Fitting a minibinder to the helices of a 2OG-Fe(II) oxygenase

A phenylalanine sat among leucine, glutamine and serine side chains on a helical surface of the target, a 2OG-Fe(II) oxygenase from Gammaproteobacteria. Facing it were the strands of an 80-residue minibinder. All structures and binding effects described here were predicted by computer, not measured at the bench.

Target sequence: MNPNLDIQALAAEYDRDERIRIQDVFAAEFAEQVAAHCEQHVPYEYIFVVDGENKVATADEMRTMDSNDAQVLQSKIMEAAAEGVGFLYCGYMMGRARRQAESLPMQFLHSIFEYLNSEEMLSFVSRISGRDDLRSADGQFTRYQPGQFLTRHLDDITSEQRRLAYVFSFCRDWHPDWGGLLQFYEKDGTPRDAWAPGFNTLSLFDVRHVHSVTYVTPFAKRPRHSLTGWFRSMDGSFSG

Starting binder: SLFIDKLEYKGVTFSLLFFKKRNEDGTKTPVVRIFAKNAKGEFIYGAAEATPKTDVKVDVKNDGKIDTITVETDEDFLNS

Predicted starting complex, target first:
Amino acid sequence: MNPNLDIQALAAEYDRDERIRIQDVFAAEFAEQVAAHCEQHVPYEYIFVVDGENKVATADEMRTMDSNDAQVLQSKIMEAAAEGVGFLYCGYMMGRARRQAESLPMQFLHSIFEYLNSEEMLSFVSRISGRDDLRSADGQFTRYQPGQFLTRHLDDITSEQRRLAYVFSFCRDWHPDWGGLLQFYEKDGTPRDAWAPGFNTLSLFDVRHVHSVTYVTPFAKRPRHSLTGWFRSMDGSFSG
Amino acid sequence: SLFIDKLEYKGVTFSLLFFKKRNEDGTKTPVVRIFAKNAKGEFIYGAAEATPKTDVKVDVKNDGKIDTITVETDEDFLNS
Repeated sequence: MNPNLDIQALAAEYDRDERIRIQDVFAAEFAEQVAAHCEQHVPYEYIFVVDGENKVATADEMRTMDSNDAQVLQSKIMEAAAEGVGFLYCGYMMGRARRQAESLPMQFLHSIFEYLNSEEMLSFVSRISGRDDLRSADGQFTRYQPGQFLTRHLDDITSEQRRLAYVFSFCRDWHPDWGGLLQFYEKDGTPRDAWAPGFNTLSLFDVRHVHSVTYVTPFAKRPRHSLTGWFRSMDGSFSG
Repeated sequence: SLFIDKLEYKGVTFSLLFFKKRNEDGTKTPVVRIFAKNAKGEFIYGAAEATPKTDVKVDVKNDGKIDTITVETDEDFLNS
């Protein structure tokens, strides 16, 4: 974490709305290496909803799909979104890096996951949120490209004991008109805060906040890179 | 806990990341991760359990020849 952060001031801000966006959250050189690995080394897969079911496809499967089949798939993904529950984005579950840790870049991805589960990280988010029940972190490396999105949802899944949602963002010079906003809503659908992704920022919020990642427009010039997931009150499966 | 330290080794400036990883049995292990770009611009990385003086093995040139880099750990970190 950045040693110059004013933890007490950040905790006071979080206490107001149970959500906060923190600038310069990592030390700069760590943030740059995380960003470079998100851009160059994460083996992203496509994650989407079709016919009410969550699907995962490899980059090769998507690249080699017949153009007519791809058009049908796109239409089905958009129909799920129109029905109010849909997504299309790229991800790579952080726990997989350990099992694939034969290269130095993959070993570094695994160290990022270890760090998110570290005493220092859990202490930091506990102090910001005022929680004392956090035991583990889970999540994925995520990438949104033009045409990708995550519709309005809640992260509060009782069996998973999620307490806080996190988004570490690594987007340079992101223009708000490109979309990909972390948008918050009231339960009645009234939009509230909308946060453009930054570089080396943390969005931390209570899992009871309804939110979305807004559609990334066709004119976005760069992918939206992030680490996303949850701090949980249950012990995770983590080992070095 | 903080990735703020630097280490020079044979013309390469390493960044040092110290943290306590959490084990499945609830214990915590102090660790160090070191990384840099080598003289050829290639990513290099080493990992070890942190001790007062830690030997970290790194292939600095990415050529199969392993260097051993001694990293000193802040005593307050080890005792916290």

That phenylalanine, target Phe108, was met by binder Phe35, Phe43 and Tyr45. Farther along, binder Lys21, Arg22, Lys28 and Arg33 formed salt bridges with target Glu114 or Glu119. Each step made replacements in the incumbent, the best binder so far, and was judged against it.

The first step changed Glu72 to Thr, and the modelled interface deteriorated sharply. Neither residue held a steady target contact, yet the binder shifted. Its Leu17 left target Phe30 and Tyr115, and its Lys6 lost a salt bridge to target Glu29. The contacts did not explain the shift.

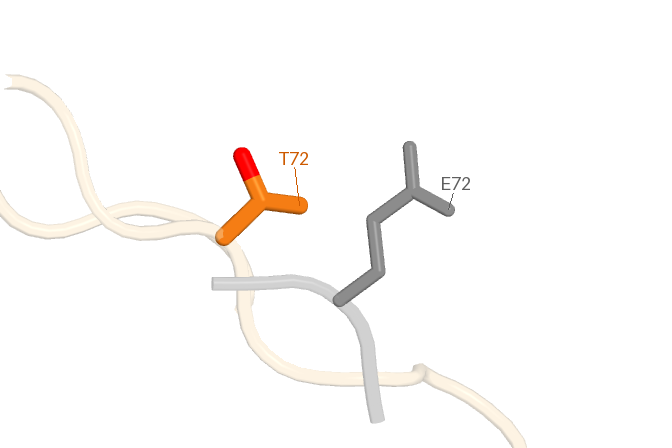
Glu72 to Thr, with the old side chain gray and the new one orange; target residues, blue in the close-ups, are too distant to appear here. The close-ups each come from a single predicted structure, whose polar contacts are dashed; some don't hold up in repeat predictions, and the text doesn't count them.

Lys6 to Asn with Arg22 to Asn also brought a steep deterioration. No reliable binding arrangement emerged. Lys6 had paired with target Glu29, while Arg22 had paired with target Glu119 and lain against Asn117, Ser118, Leu122 and Phe238. Short, neutral asparagine could supply neither charge nor reach, though the two losses could not be separated.

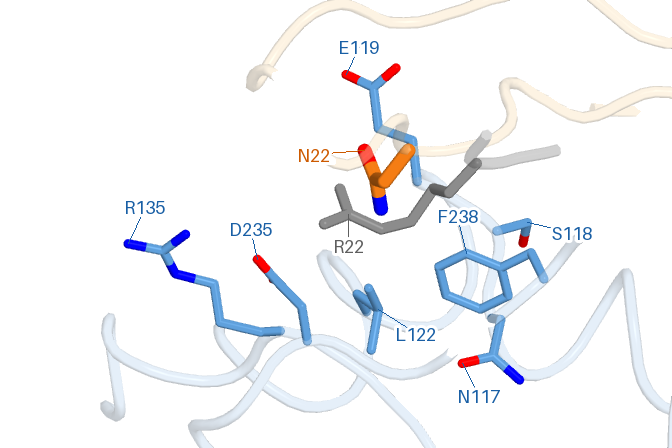
Arg22 to Asn, near target Asn117, Ser118, Glu119, Leu122 and Phe238.

With Ala39 to Ser and Phe43 to Asp, the modelled interface deteriorated greatly. Position 39 made no lasting contact in either form. The Phe43 ring had nestled among target Gln33, His37, Leu104 and Phe108; aspartate kept only His37 and hydrogen-bonded to His41 as the binder moved. A charge probably suited this partly hydrophobic patch poorly.

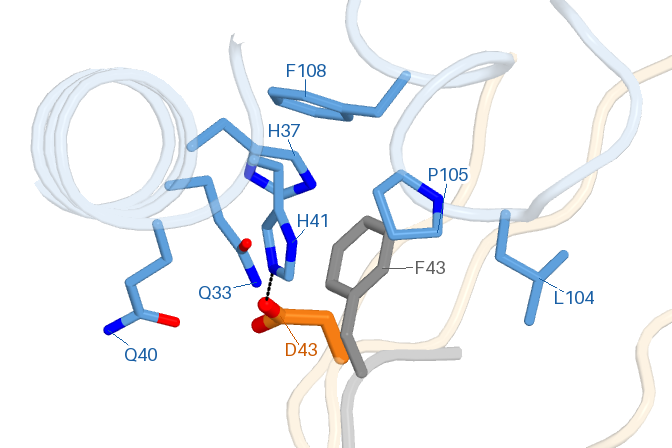
Phe43 to Asp, near target Gln33, His37, His41, Leu104 and Phe108.

Asn62 to His caused a large deterioration in the model. The loop asparagine had only grazed target Leu104, and the histidine variant could not be placed with confidence. So faint a contact offered little explanation.

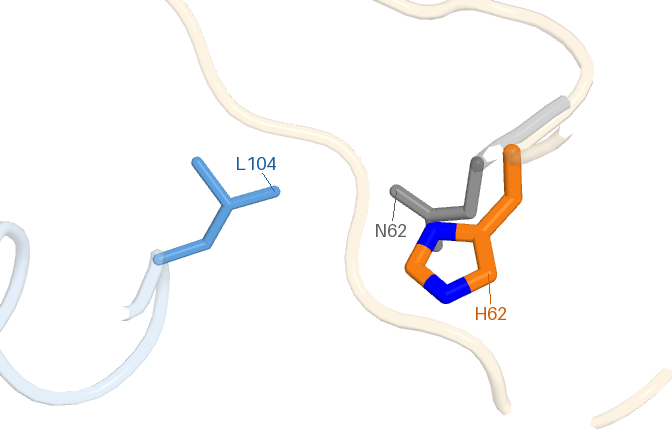
Asn62 to His beside target Leu104, with the variant overlaid on the earlier pose.

Asp5 to Pro and Ala36 to Gly came next, and the modelled interface improved. Neither position touched the target steadily, before or after. Proline restricts a loop and glycine loosens a strand, so the gain may have come through the binder's own shape. Both replacements were carried forward in the new incumbent, their separate contributions unknown.

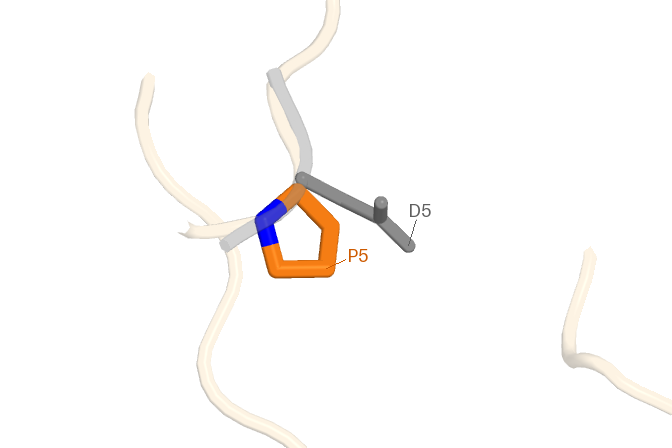
Asp5 to Pro, with no target residue near enough to draw.

After Lys6 to Arg and Tyr45 to Lys, the modelled interface deteriorated severely. Tyr45 had rested against target Leu104, Gln107 and Phe108 and hydrogen-bonded to Ser111; lysine kept none of this. The binder adopted a different pose, with Arg6 against target Phe87, away from Glu29. Since arginine preserved the charge, the missing ring was the likelier cause.

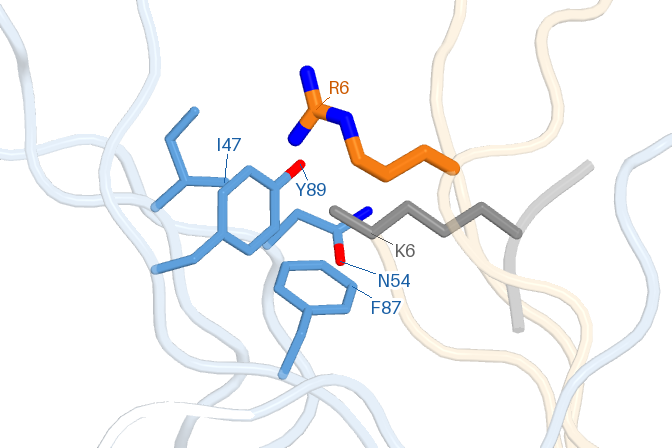
Lys6 to Arg near target Ile47, Asn54, Phe87 and Tyr89, with the old binder overlaid on the new pose.

Ser15 to Lys together with Tyr45 to Ile produced another marked deterioration, leaving the predicted placement uncertain. Ser15 had merely brushed target Glu29. Isoleucine is hydrophobic but lacks the flat face that tyrosine had offered target Leu104 and Phe108, although the added lysine could also have been responsible.

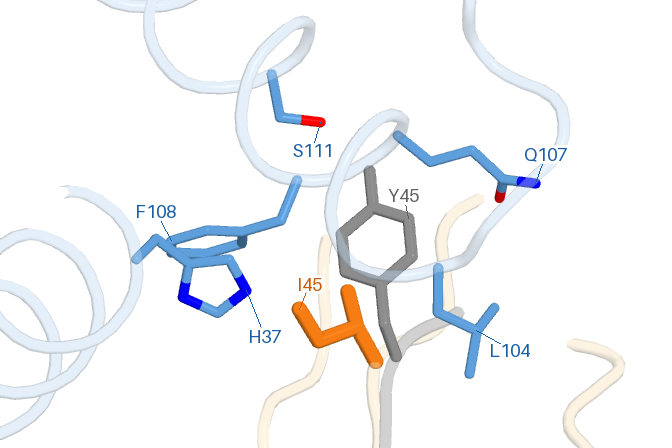
Tyr45 to Ile near target Leu104, Gln107, Phe108 and Ser111, with the variant overlaid on the earlier pose.

Val71 to Ile left the modelled interface essentially unchanged, and the incumbent stayed. Neither side chain engaged the target. The salt bridge from binder Lys6 to target Glu29 disappeared without evident cost, suggesting that it was dispensable.

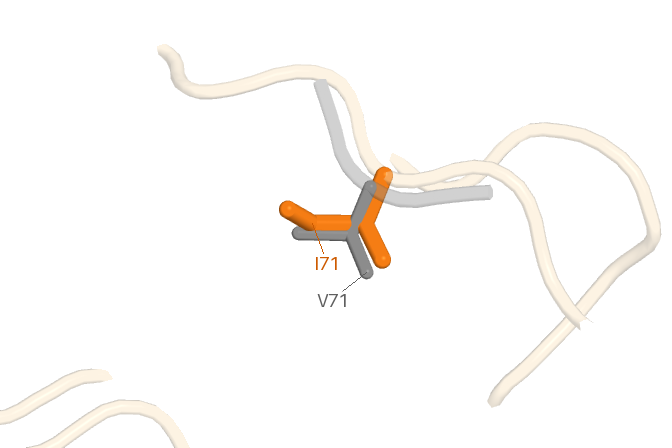
Val71 to Ile, with no target residue within drawing range.

When Tyr45 to Pro was tried alone, the modelled interface deteriorated drastically. No dependable complex was predicted. Proline removed the ring that had met target Leu104, Gln107 and Phe108, and also a backbone hydrogen-bond donor, so the strand itself may have suffered.

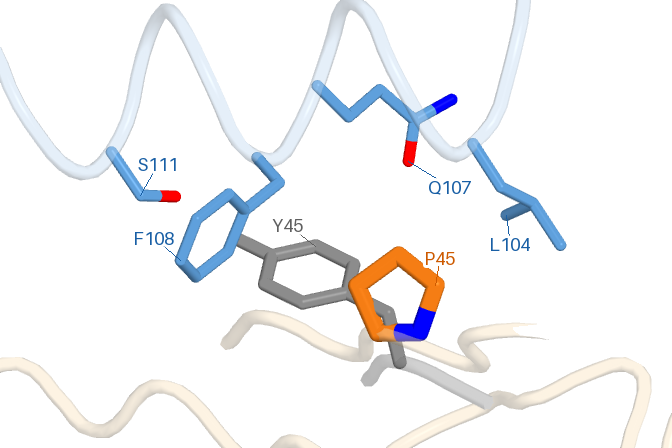
Tyr45 to Pro, near target Leu104, Gln107, Phe108 and Ser111.

Phe19 to His with Tyr45 to Phe likewise gave a severe deterioration, with no trustworthy pose. Phe19 had covered target Glu114, Tyr115 and Ser118, a surface perhaps less suited to the smaller, more polar histidine. Position 45 kept its ring but gave up the hydroxyl available to target Ser111. This step alone could not apportion the damage.

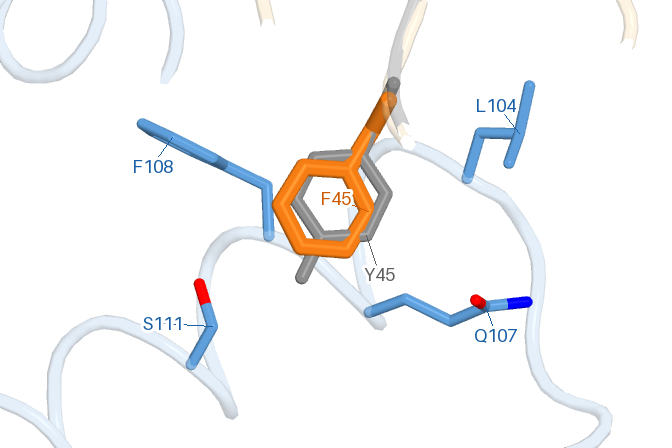
Tyr45 to Phe, near target Leu104, Gln107, Phe108 and Ser111.

Leu16 to Ala improved the modelled interface and was kept in the new incumbent. Neither residue contacted the target steadily. Binder Lys6 even lost its bridge to target Glu29, and binder Lys20 some packing against target Glu119 and Glu120. The smaller side chain may have let the sheet settle differently, but the contacts did not account for the gain.

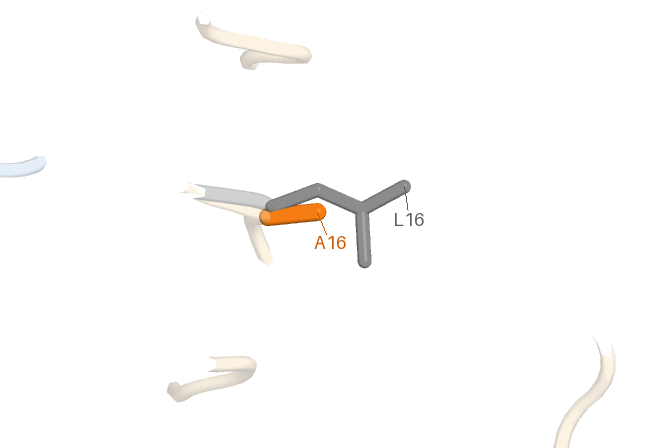
Leu16 to Ala, with no target residue close enough to show.

Under Arg22 to Met and Asp25 to Thr, the modelled interface deteriorated. Methionine only skimmed target Asn117, Ser118, Glu119, Leu122 and Phe238, and could not reproduce arginine's salt bridge to Glu119. Position 25 stayed clear of the target, so the lost arginine was the more plausible cause.

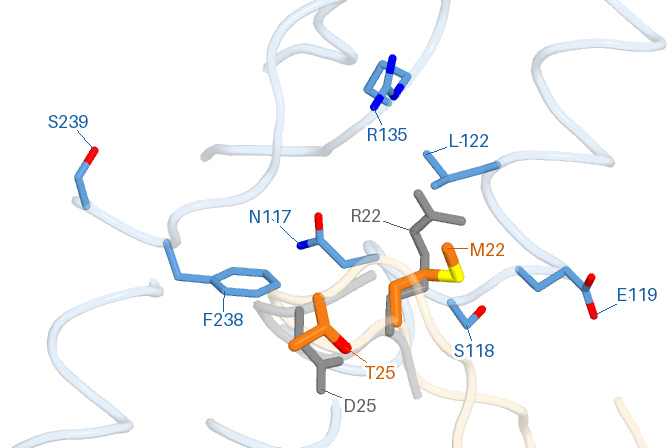
Arg22 to Met and Asp25 to Thr, near target Asn117, Ser118, Glu119, Leu122 and Phe238.

Phe3 to His also led to a deterioration. In the incumbent, Phe3 lay against target Ala27, Glu29 and Phe30, whereas histidine held no steady contact. This patch apparently preferred a larger, less polar ring.

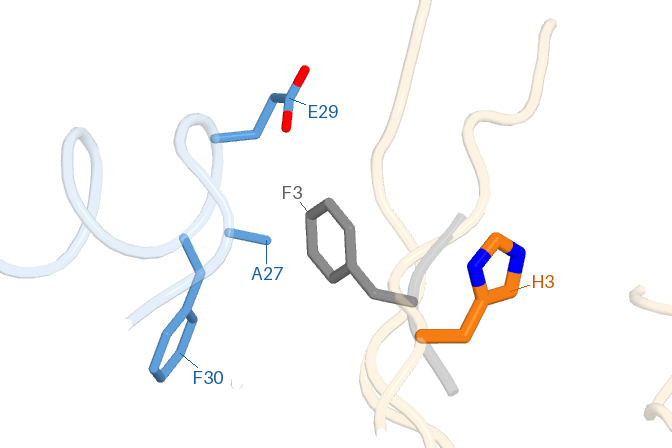
Phe3 to His, near target Ala27, Glu29 and Phe30.

The next replacement, Phe43 to Trp, made the modelled interface deteriorate sharply. Phenylalanine had touched target Gln33, His37, Leu104, Pro105 and Phe108, but tryptophan met only His37 and His41. Binder Arg33 also lost its hydrogen bond to target Ser111. The double ring was probably too bulky to sit where phenylalanine had.

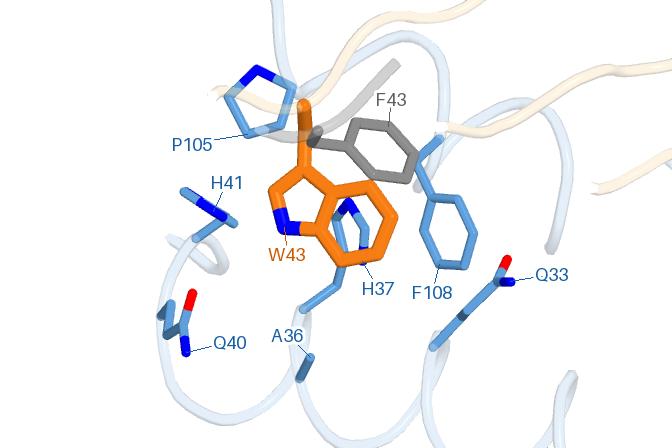
Phe43 to Trp, near target Gln33, His37, His41, Pro105 and Phe108.

Phe3 to Tyr with Tyr45 to Phe made no appreciable difference to the modelled interface, and neither was kept. Tyr3 lost target Phe30 but stayed against Ala27 and Glu29, hydrogen-bonding to the latter. Phe45 retained target Leu104, Gln107 and Phe108 without the bond to Ser111. Unless the changes offset each other, the ring at 45 mattered more than its hydroxyl, which cast suspicion on Phe19 to His in the earlier pairing.

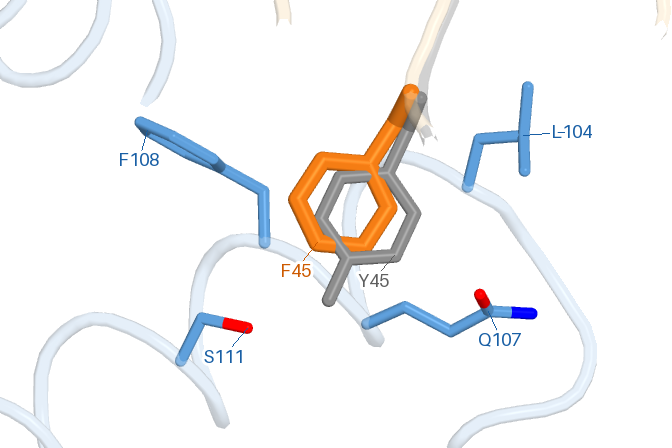
Tyr45 to Phe, beside target Leu104, Gln107, Phe108 and Ser111.

Gly36 to Ala and Phe43 to Leu brought a large deterioration. The restored alanine made a backbone hydrogen bond to target Gln33, but leucine reached only target Ala36 and His37, abandoning Leu104, Pro105 and Phe108. Hydrophobicity alone seemed insufficient at 43, although undoing the glycine may have contributed.

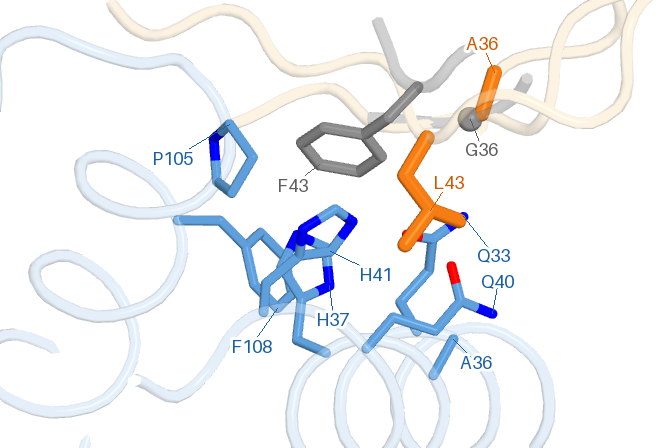
Phe43 to Leu and Gly36 to Ala, near target Gln33, Ala36, His37, Pro105 and Phe108.

With Lys28 to Arg and Phe35 to Tyr, the modelled interface deteriorated greatly. Arg28 kept the salt bridge to target Glu119, and Tyr35 still met target Phe30, Gln33 and Phe108. However, binder Arg33 and Tyr45 both lost their hydrogen bonds to target Ser111. A hydroxyl among the target's rings may have disturbed the fit, but neither replacement was tested alone.

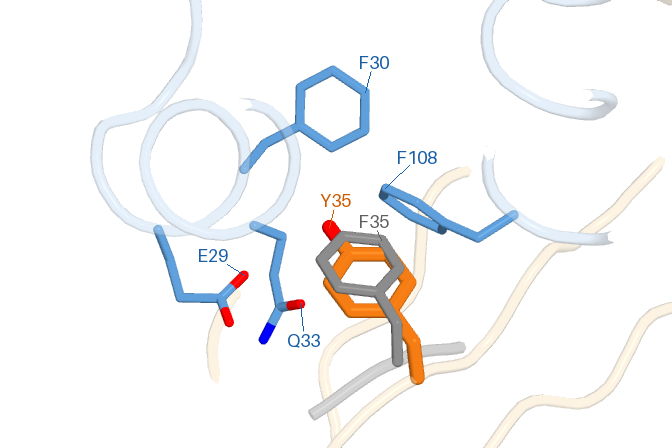
Phe35 to Tyr, near target Glu29, Phe30, Gln33 and Phe108.

The best design overall carried Asp5 to Pro, Leu16 to Ala and Ala36 to Gly. Its modelled interface was confidently predicted and greatly improved over the start, although none of these positions touched the target steadily.

Final binder: SLFIPKLEYKGVTFSALFFKKRNEDGTKTPVVRIFGKNAKGEFIYGAAEATPKTDVKVDVKNDGKIDTITVETDEDFLNS

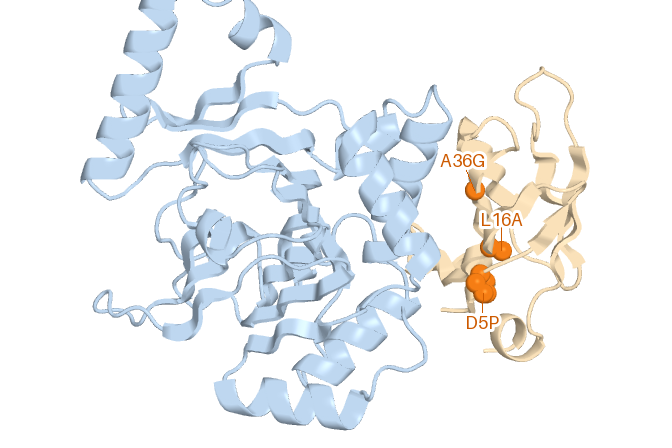
The final complex, with the target pale blue, the binder pale orange and the side chains that differ from the start as orange spheres.

The predictions favored a binder that laid aromatic rings around target Phe108 and Phe30: phenylalanine at 35 and 43, and tyrosine or phenylalanine at 3 and 45. Binder Leu17 and Phe19 extended this cover over target Tyr115. At the acidic end they favored long, positive side chains, with binder Lys21 and Arg33 facing target Glu114, and Arg22 and Lys28 facing Glu119, beside backbone hydrogen bonds from binder Lys20.

The models argued against histidine at 3, tryptophan at 43 and proline at 45. Less directly, because other replacements came along, they disfavored aspartate or leucine at 43, other nonaromatic residues at 45, histidine at 19, tyrosine at 35 and neutral residues at 22. Threonine at 72 and histidine at 62 also fared poorly, so distance from the main contacts did not make a replacement safe. The predicted gains came from leaving the contacting side chains intact and adjusting the scaffold around them.